Scientist: The target is a MobA-like NTP transferase domain-containing protein from Micromonospora: MAADRPGRSRPTLTVIVPCAGVQRRFDAPYPKELHRINHAESIIDHALAPVRDFAARRDASVRLVVVIRAHKADTVAYLARYADVLDTVFVYQADRHGPDLSGAVTAALPLCTGPTAVVLPDQVVTDDVLAQRFAEAYDLLARHPYAVLAATIHDPVRLANDGALRLRGRGPVRVVEHAAEKPADPSGFNAAWATVFAAAAHRDGLPGIMTGAGATALVDSPAILVDGFHNVNRVDDL

The starting minibinder is: MIREVIERLRRSKNKDLREIAIIVEALARALRGDPNITAELVEYDGRLVVVRKYDDEGRPRFVVVVDVEELRR

The predicted pose of the binder on its target:
């Protein structure tokens, strides 16, 4: 029986969830994205909430492509709870892909169809209408190769460690004027992206965006502001 | 049988497949008793599908895919 192949359906959105990273600064015996926020939720549940809301409110088929290695086996088991609501596929990040975020996205691309987003599993995004912001960024892909969810950030330490952006314009939707991944000189930047969306025809550019050399692909993209975000790197960040 | 798949992966000369065995074993413990889980080595676009879970309509909703292109050289 050769008919049962993942990726044959045509999802409305594919979401890459890069989970394979080493957690050198998060001193715990469990994957950091499984750290409990409360009695019912872990960080990864928060990260995936807008994805689940998009699937439900749009009555849409959404595929998760979760990129893992063996030290994340507990995260794989945890995500089984979403088996009835999201089309979840796990991909192993081999050494040939490289150990970084760009490598994780590269490992996921063969399983992506349609518009594609990169959602970070250790990220807490703050916004009262995050589900609405997520859907607006998706809708902008009808007219743009890329769109981002971003927060204004002026702290140069943050900017040097994030996907830094210079945004221009006013209001809740801005335009990316400049972009760099973890710039050595953050002084030209005023924001960072939380989530990157690519139109179907442009998803192959996503690995490059995760590097310093390819981040300029975001120039002229719309940026929808969220209230803030942080990535959990230490137990103290909670 | 899921245990047979785990043992084949554990014995592989390929480090990546031995790591996948750890993942599949964690799944087996977490999903023990679920009648909709199967484990088999089935080729998908040059990759192996190792574990899948089906919804009530028979559609695969939870899949572990192994990229073993290096073994096919």
């Amino acid at each position: 029986m050769a008919a049962d192949r993942p990726g044959r359906s045509r999802p409305t959105l594919t979401v890459i969830v890069p989970c394979a990273g080493v957690q050198r600064r998060f001193d715990a015996p469990y994957p950091k994205e499984l750290h409990r926020i409360n009695h019912a939720e872990s960080i990864i549940d928060h990260a995936l909430a807008p994805v689940r809301d998009f699937a439900a409110r749009r009555d849409a088929s959404v595929r998760l492509v979760v990129v893992i290695r063996a030290h994340k086996a507990d995260t794989v088991a945890y995500l089984a709870r979403y088996a009835d609501v999201l089309d979840t596929v796990f991909v192993y990040q081999a050494d040939r892909h490289g150990p970084d975020l760009s490598g994780a996205v590269t490992a996921a691309l063969p399983l992506c169809t349609g518009p594609t987003a990169v959602v970070l599993p250790d990220q807490v995004v703050t916004d009262d209408v995050l589900a609405q912001r997520f859907a607006e960024a998706y809708d902008l892909l009808a007219r743009h190769p890329y769109a981002v969810l971003a927060a204004t950030i002026h702290d140069p330490v943050r900017l040097a460690n994030d996907g830094a952006l210079r945004l221009r314009g006013r209001g809740p939707v801005r335009v990316v004027e400049h972009a760099a991944e973890k710039p050595a000189d953050p002084s030209g930047f005023n924001a960072a992206w939380a989530t990157v969306f690519a139109a179907a025809a442009h998803r192959d550019g996503l690995p490059g965006i995760m590097t310093g050399a390819g981040a300029t692909a975001l120039v002229d993209s719309p940026a929808i502001l969220v209230d803030g975000f942080h990535n959990v790197n230490r137990v103290d960040d909670l | 049988m899921i245990r047979e798949v785990i043992e084949r992966l554990r014995r592989s000369k390929n480090k990546d497949l031995r790591e996948i065995a750890i993942i599949v074993e964690a799944l087996a413990r977490a999903l023990r008793g679920d009648p909709n889980i199967t484990a088999e080595l089935v080729e998908y676009d040059g990759r192996l599908v190792v574990v899948r879970k089906y919804d009530d309509e028979g559609r695969p909703r939870f899949v572990v895919v192994v990229d073993v292109e290096e073994l096919r050289r």

Where do they meet?

Colleague: The binder's second helix lies against target A70, A73, V76 and Y92, while its third strand pairs with the target strand around F90. All structures and outcomes here come from computation, not experiment.

Scientist: What happens with L27->P, Y44->I, D45->L and E69->K?

Colleague: In the parent, L27 touches target V76, Y44 touches R5 and P6, E69 pairs with R96, and D45 has no steady partner. Predicted binding is weaker, with no reliable placement. Proline may disrupt the helix, and lysine may repel target R96.

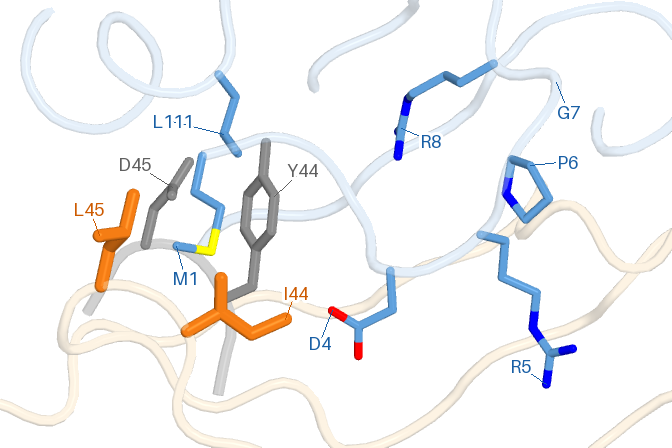
Y44->I and D45->L near target R5 and P6, with old side chains gray, new ones orange and target residues blue. In every panel, a dashed line is a polar contact in that particular model; a bond that most other predictions lack is treated as absent in the text.

Scientist: And D16->N, I20->K, I23->L and Y44->W?

Colleague: D16 and I20 meet target Y92, I23 nestles among I68, A70, A73 and V76, and Y44 touches R5 and P6. This variant is expected to be a much weaker binder and has no dependable pose. Lysine may suit Y92 poorly, though any of the four could contribute.

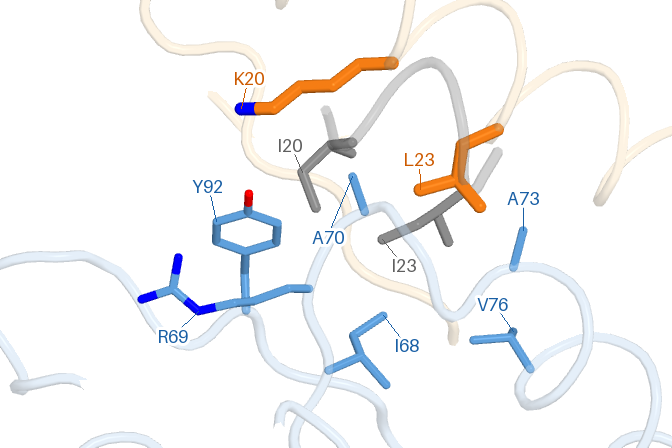
I23->L and I20->K near target I68, V76 and Y92.

Scientist: What about K15->Y and D34->R?

Colleague: K15 pairs with target D95 but sits near the positive R69; D34 has no steady contact. Predicted binding is stronger, so this becomes the parent. Y15 grazes target R69 and Y92, and R34 hydrogen-bonds to the A80 backbone. That bond or reduced repulsion could be helping.

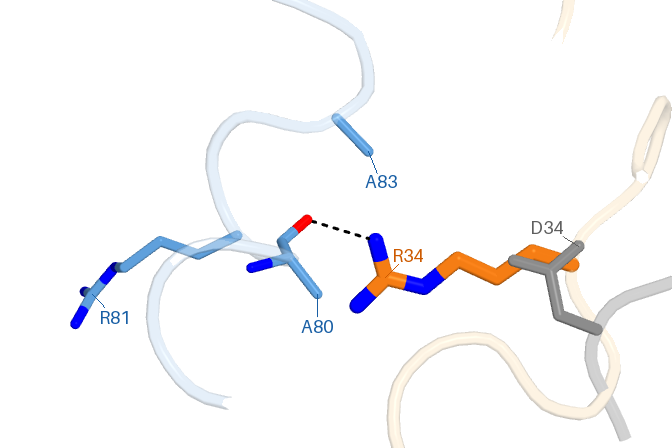
D34->R near target A80, R81 and A83.

Scientist: Take I20->R, I23->M, K53->R and F62->E.

Colleague: I20 touches target Y92, I23 the patch around V76, K53 pairs with D84, and F62 contacts L79, A80, A83, T88 and F90. The set is predicted to be very damaging, leaving the placement uncertain. Putting charges on largely nonpolar surfaces is a plausible cause.

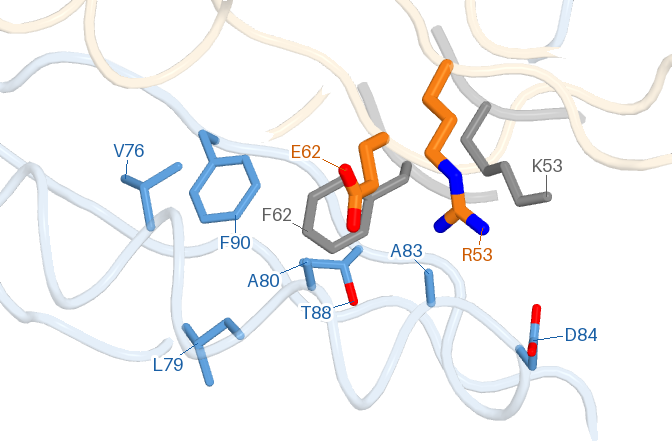
F62->E and K53->R near target A80, D84 and F90.

Scientist: How do K53->L and P60->L fare?

Colleague: K53 has that salt bridge, and P60 skims target R8 and D87. The pair is predicted to strengthen binding and is carried forward. Neither leucine makes steady contact, but the binder shifts: R61 takes over target D84, I23 reaches A73 and V63 meets V89, while L31 and R34 leave A80. The benefit may come from this reseating.

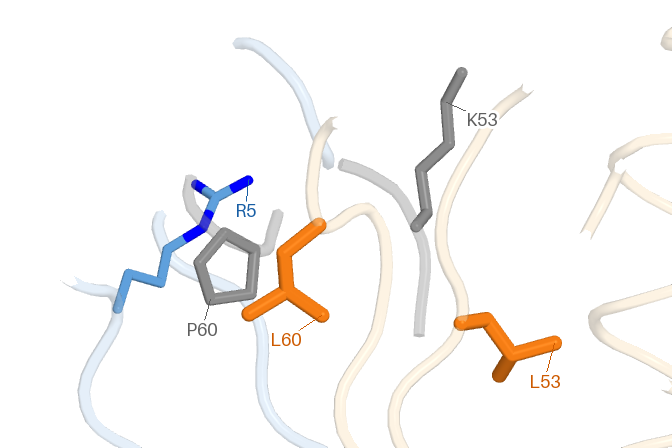
P60->L and K53->L near target R5, with the old binder laid onto the new pose.

Scientist: And Y15->W with R61->G?

Colleague: Y15 grazes target R69 and Y92, and R61 pairs with D84. Predicted binding weakens, so the parent stays. W15 is equally peripheral, and R34 picks up target D84, but the binder moves and V64 loses F90. Glycine may loosen the pairing strand.

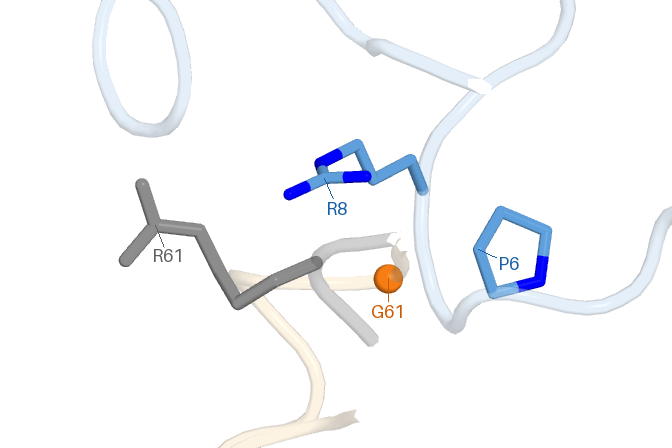
R61->G near target P6 and R8, with the old binder laid onto the new pose.

Scientist: What of V50->Y and R52->F?

Colleague: Neither original residue holds the target steadily. The variant is expected to be a weaker binder. Y50 brushes target A2 and F52 rests on R5, but E19 loses its salt bridge to target R69. Contacts with the probably flexible N-terminus may not compensate.

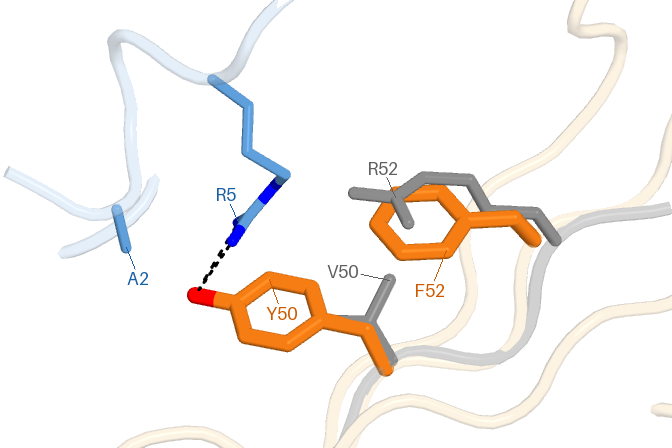
V50->Y and R52->F near target A2 and R5.

Scientist: Consider L27->W, Y44->V, V65->F and E69->Y.

Colleague: L27 contacts target V76 and F90, V65 pairs with the target strand and touches L111, E69 bridges to R96, and Y44 is now free. Predicted binding is far weaker. W27 keeps both partners, but F65 moves to target P110 without the strand hydrogen bonds, and Y69 loses the salt bridge. The added bulk may displace the binder.

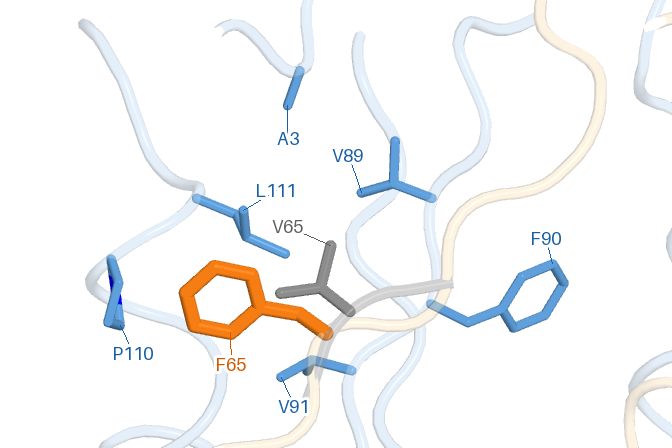
V65->F near target F90, P110 and L111.

Scientist: What about R3->E, I37->A, Y44->P and L53->M?

Colleague: None has a steady target contact. Together they are predicted to be advantageous, giving a new parent. The new residues make none either, although D16 gains a salt bridge to target R96, and R61 a backbone hydrogen bond to R5. Any effect is presumably indirect.

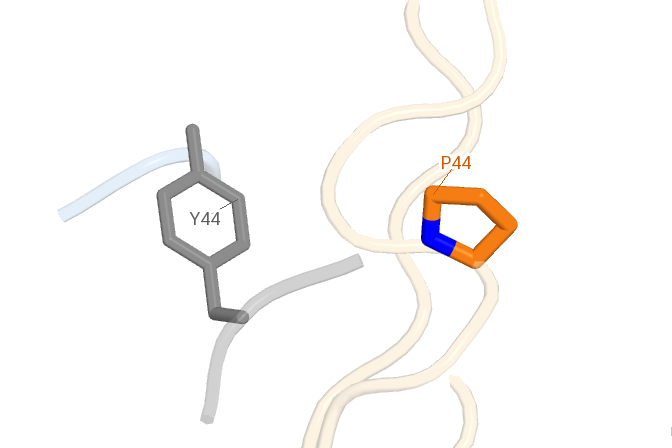
Y44->P, with the old binder laid onto the new pose and no target residue close enough to draw.

Scientist: And L27->I with D67->W?

Colleague: L27 spans target V76 and F90, while D67 skims R96 and P110. These are predicted to weaken binding greatly. W67 adds contacts with target R96, H97, A107 and P110, but I27 loses F90, and several contacts with the target's N-terminus vanish. The new contacts perhaps cost a better fit elsewhere.

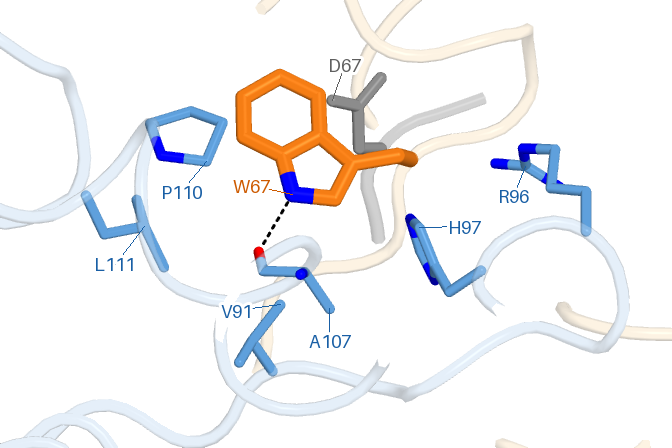
D67->W near target R96, H97, A107 and P110.

Scientist: How about I22->N and L71->D?

Colleague: I22 rests on target A70, and L71 has no steady partner. A much weaker binder is expected. Neither new residue engages the target, and F62 loses target A83. Asparagine probably covers alanine poorly, though aspartate could also unsettle the binder.

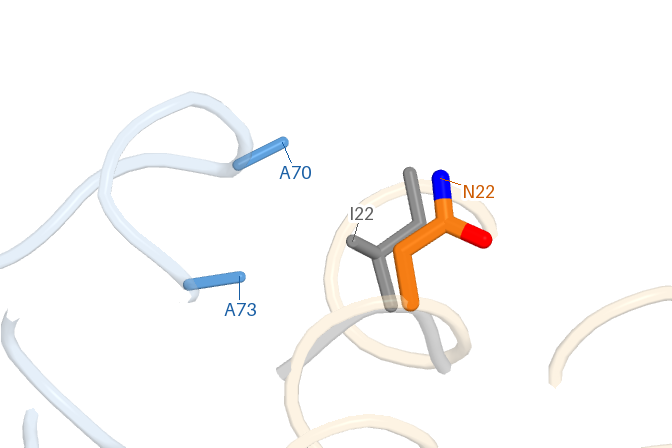
I22->N near target A70 and A73.

Scientist: And A26->K with L71->I?

Colleague: A26 sits against target A73, and L71 is free of the target. The pair is predicted to be damaging. K26 keeps target A73 and adds a salt bridge to D74, I71 stays free, and F62 loses A83. The contacts don't clearly explain this; an exposed salt bridge may be worth little.

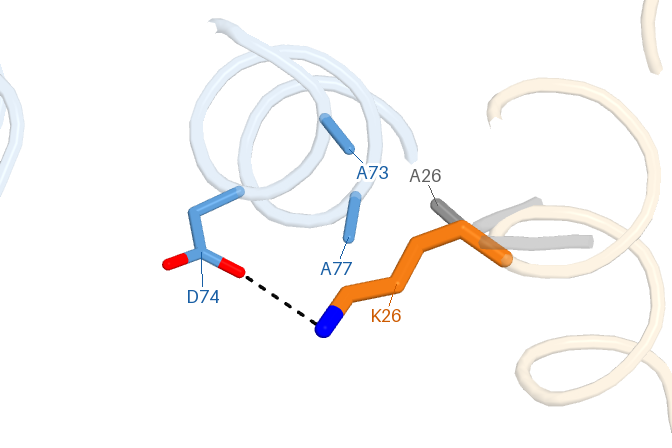
A26->K near target A73, D74 and A77.

Scientist: What do I23->R and L48->K do?

Colleague: I23 fills the patch of target I68, A70, A73 and V76, and L48 brushes M1. Predicted binding is much weaker. R23 hydrogen-bonds to the target A70 backbone and keeps A73, but loses I68 and V76. K48 lies near target R96, which loses its bridge to D16 as the binder shifts. Lost nonpolar contact and repulsion probably both matter.

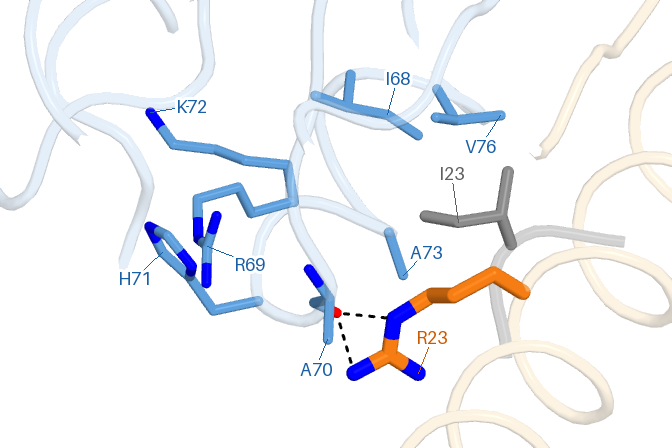
I23->R near target I68, A70, A73 and V76.

Scientist: And V50->I with V63->R?

Colleague: V50 touches target A2; V63 touches A3 and V89 and pairs with the F90 backbone. The replacements are predicted to be tolerated, with binding about unchanged, and the parent stays. I50 loses its contact. Binder R63 retains target V89 and the strand pairing, and bridges to D87, but approaches the target's own R63. Gains and losses may cancel.

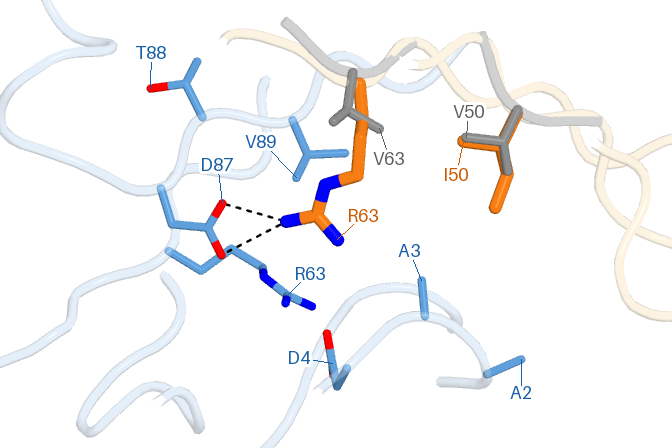
V63->R and V50->I near target A2, R63, D87 and V89.

Scientist: What about F62->W and V64->Q?

Colleague: F62 lies on target A80 and A83, and V64 grazes F90. Predicted binding is far weaker, with no trustworthy arrangement. Tryptophan may be too large, or glutamine too polar beside target F90.

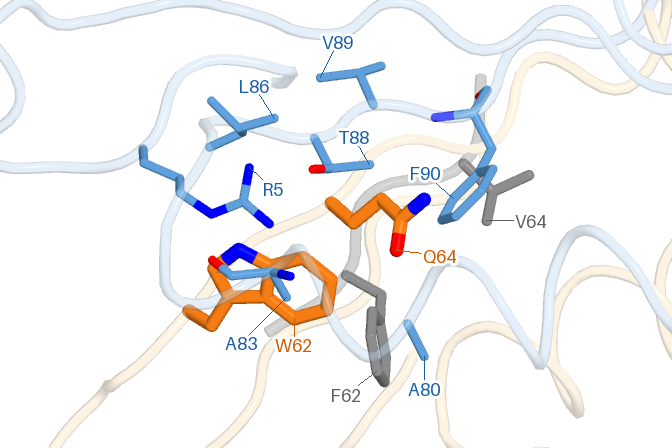
F62->W and V64->Q near target A80, A83 and F90, with the variant laid onto the parent's pose.

Scientist: Which design comes out best overall?

Colleague: The one carrying R3->E, K15->Y, D34->R, I37->A, Y44->P, K53->M and P60->L. Its interface is confidently modelled, and its predicted binding is far stronger than the start's: MIEEVIERLRRSKNYDLREIAIIVEALARALRGRPNATAELVEPDGRLVVVRMYDDEGRLRFVVVVDVEELRR

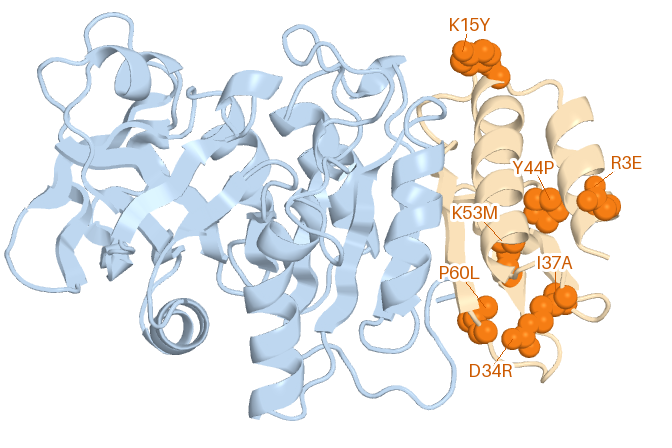
The final complex, with the target pale blue, the binder pale orange and side chains that differ from the start as orange spheres.

Scientist: So what does this target want?

Colleague: The predictions favor a nonpolar helix face: binder I22, I23, A26 and L27 over target I68, A70, A73, V76 and F90, with I20 on Y92. They also favor backbone pairing through binder V63 and V65, with F62 covering target A80 and A83. At the edges, binder D16 complements target R96, and R61 complements D84.

Replacements always come in groups, so individual roles remain inferred. The improvements leave the nonpolar core intact and alter its surroundings, and binder position 63 appears to accept arginine. The predictions argue against charged or polar residues on the nonpolar helix face, bulkier ones at binder positions 62 and 65, proline or glycine in the contacting helix and strand, and positive charge near target R96.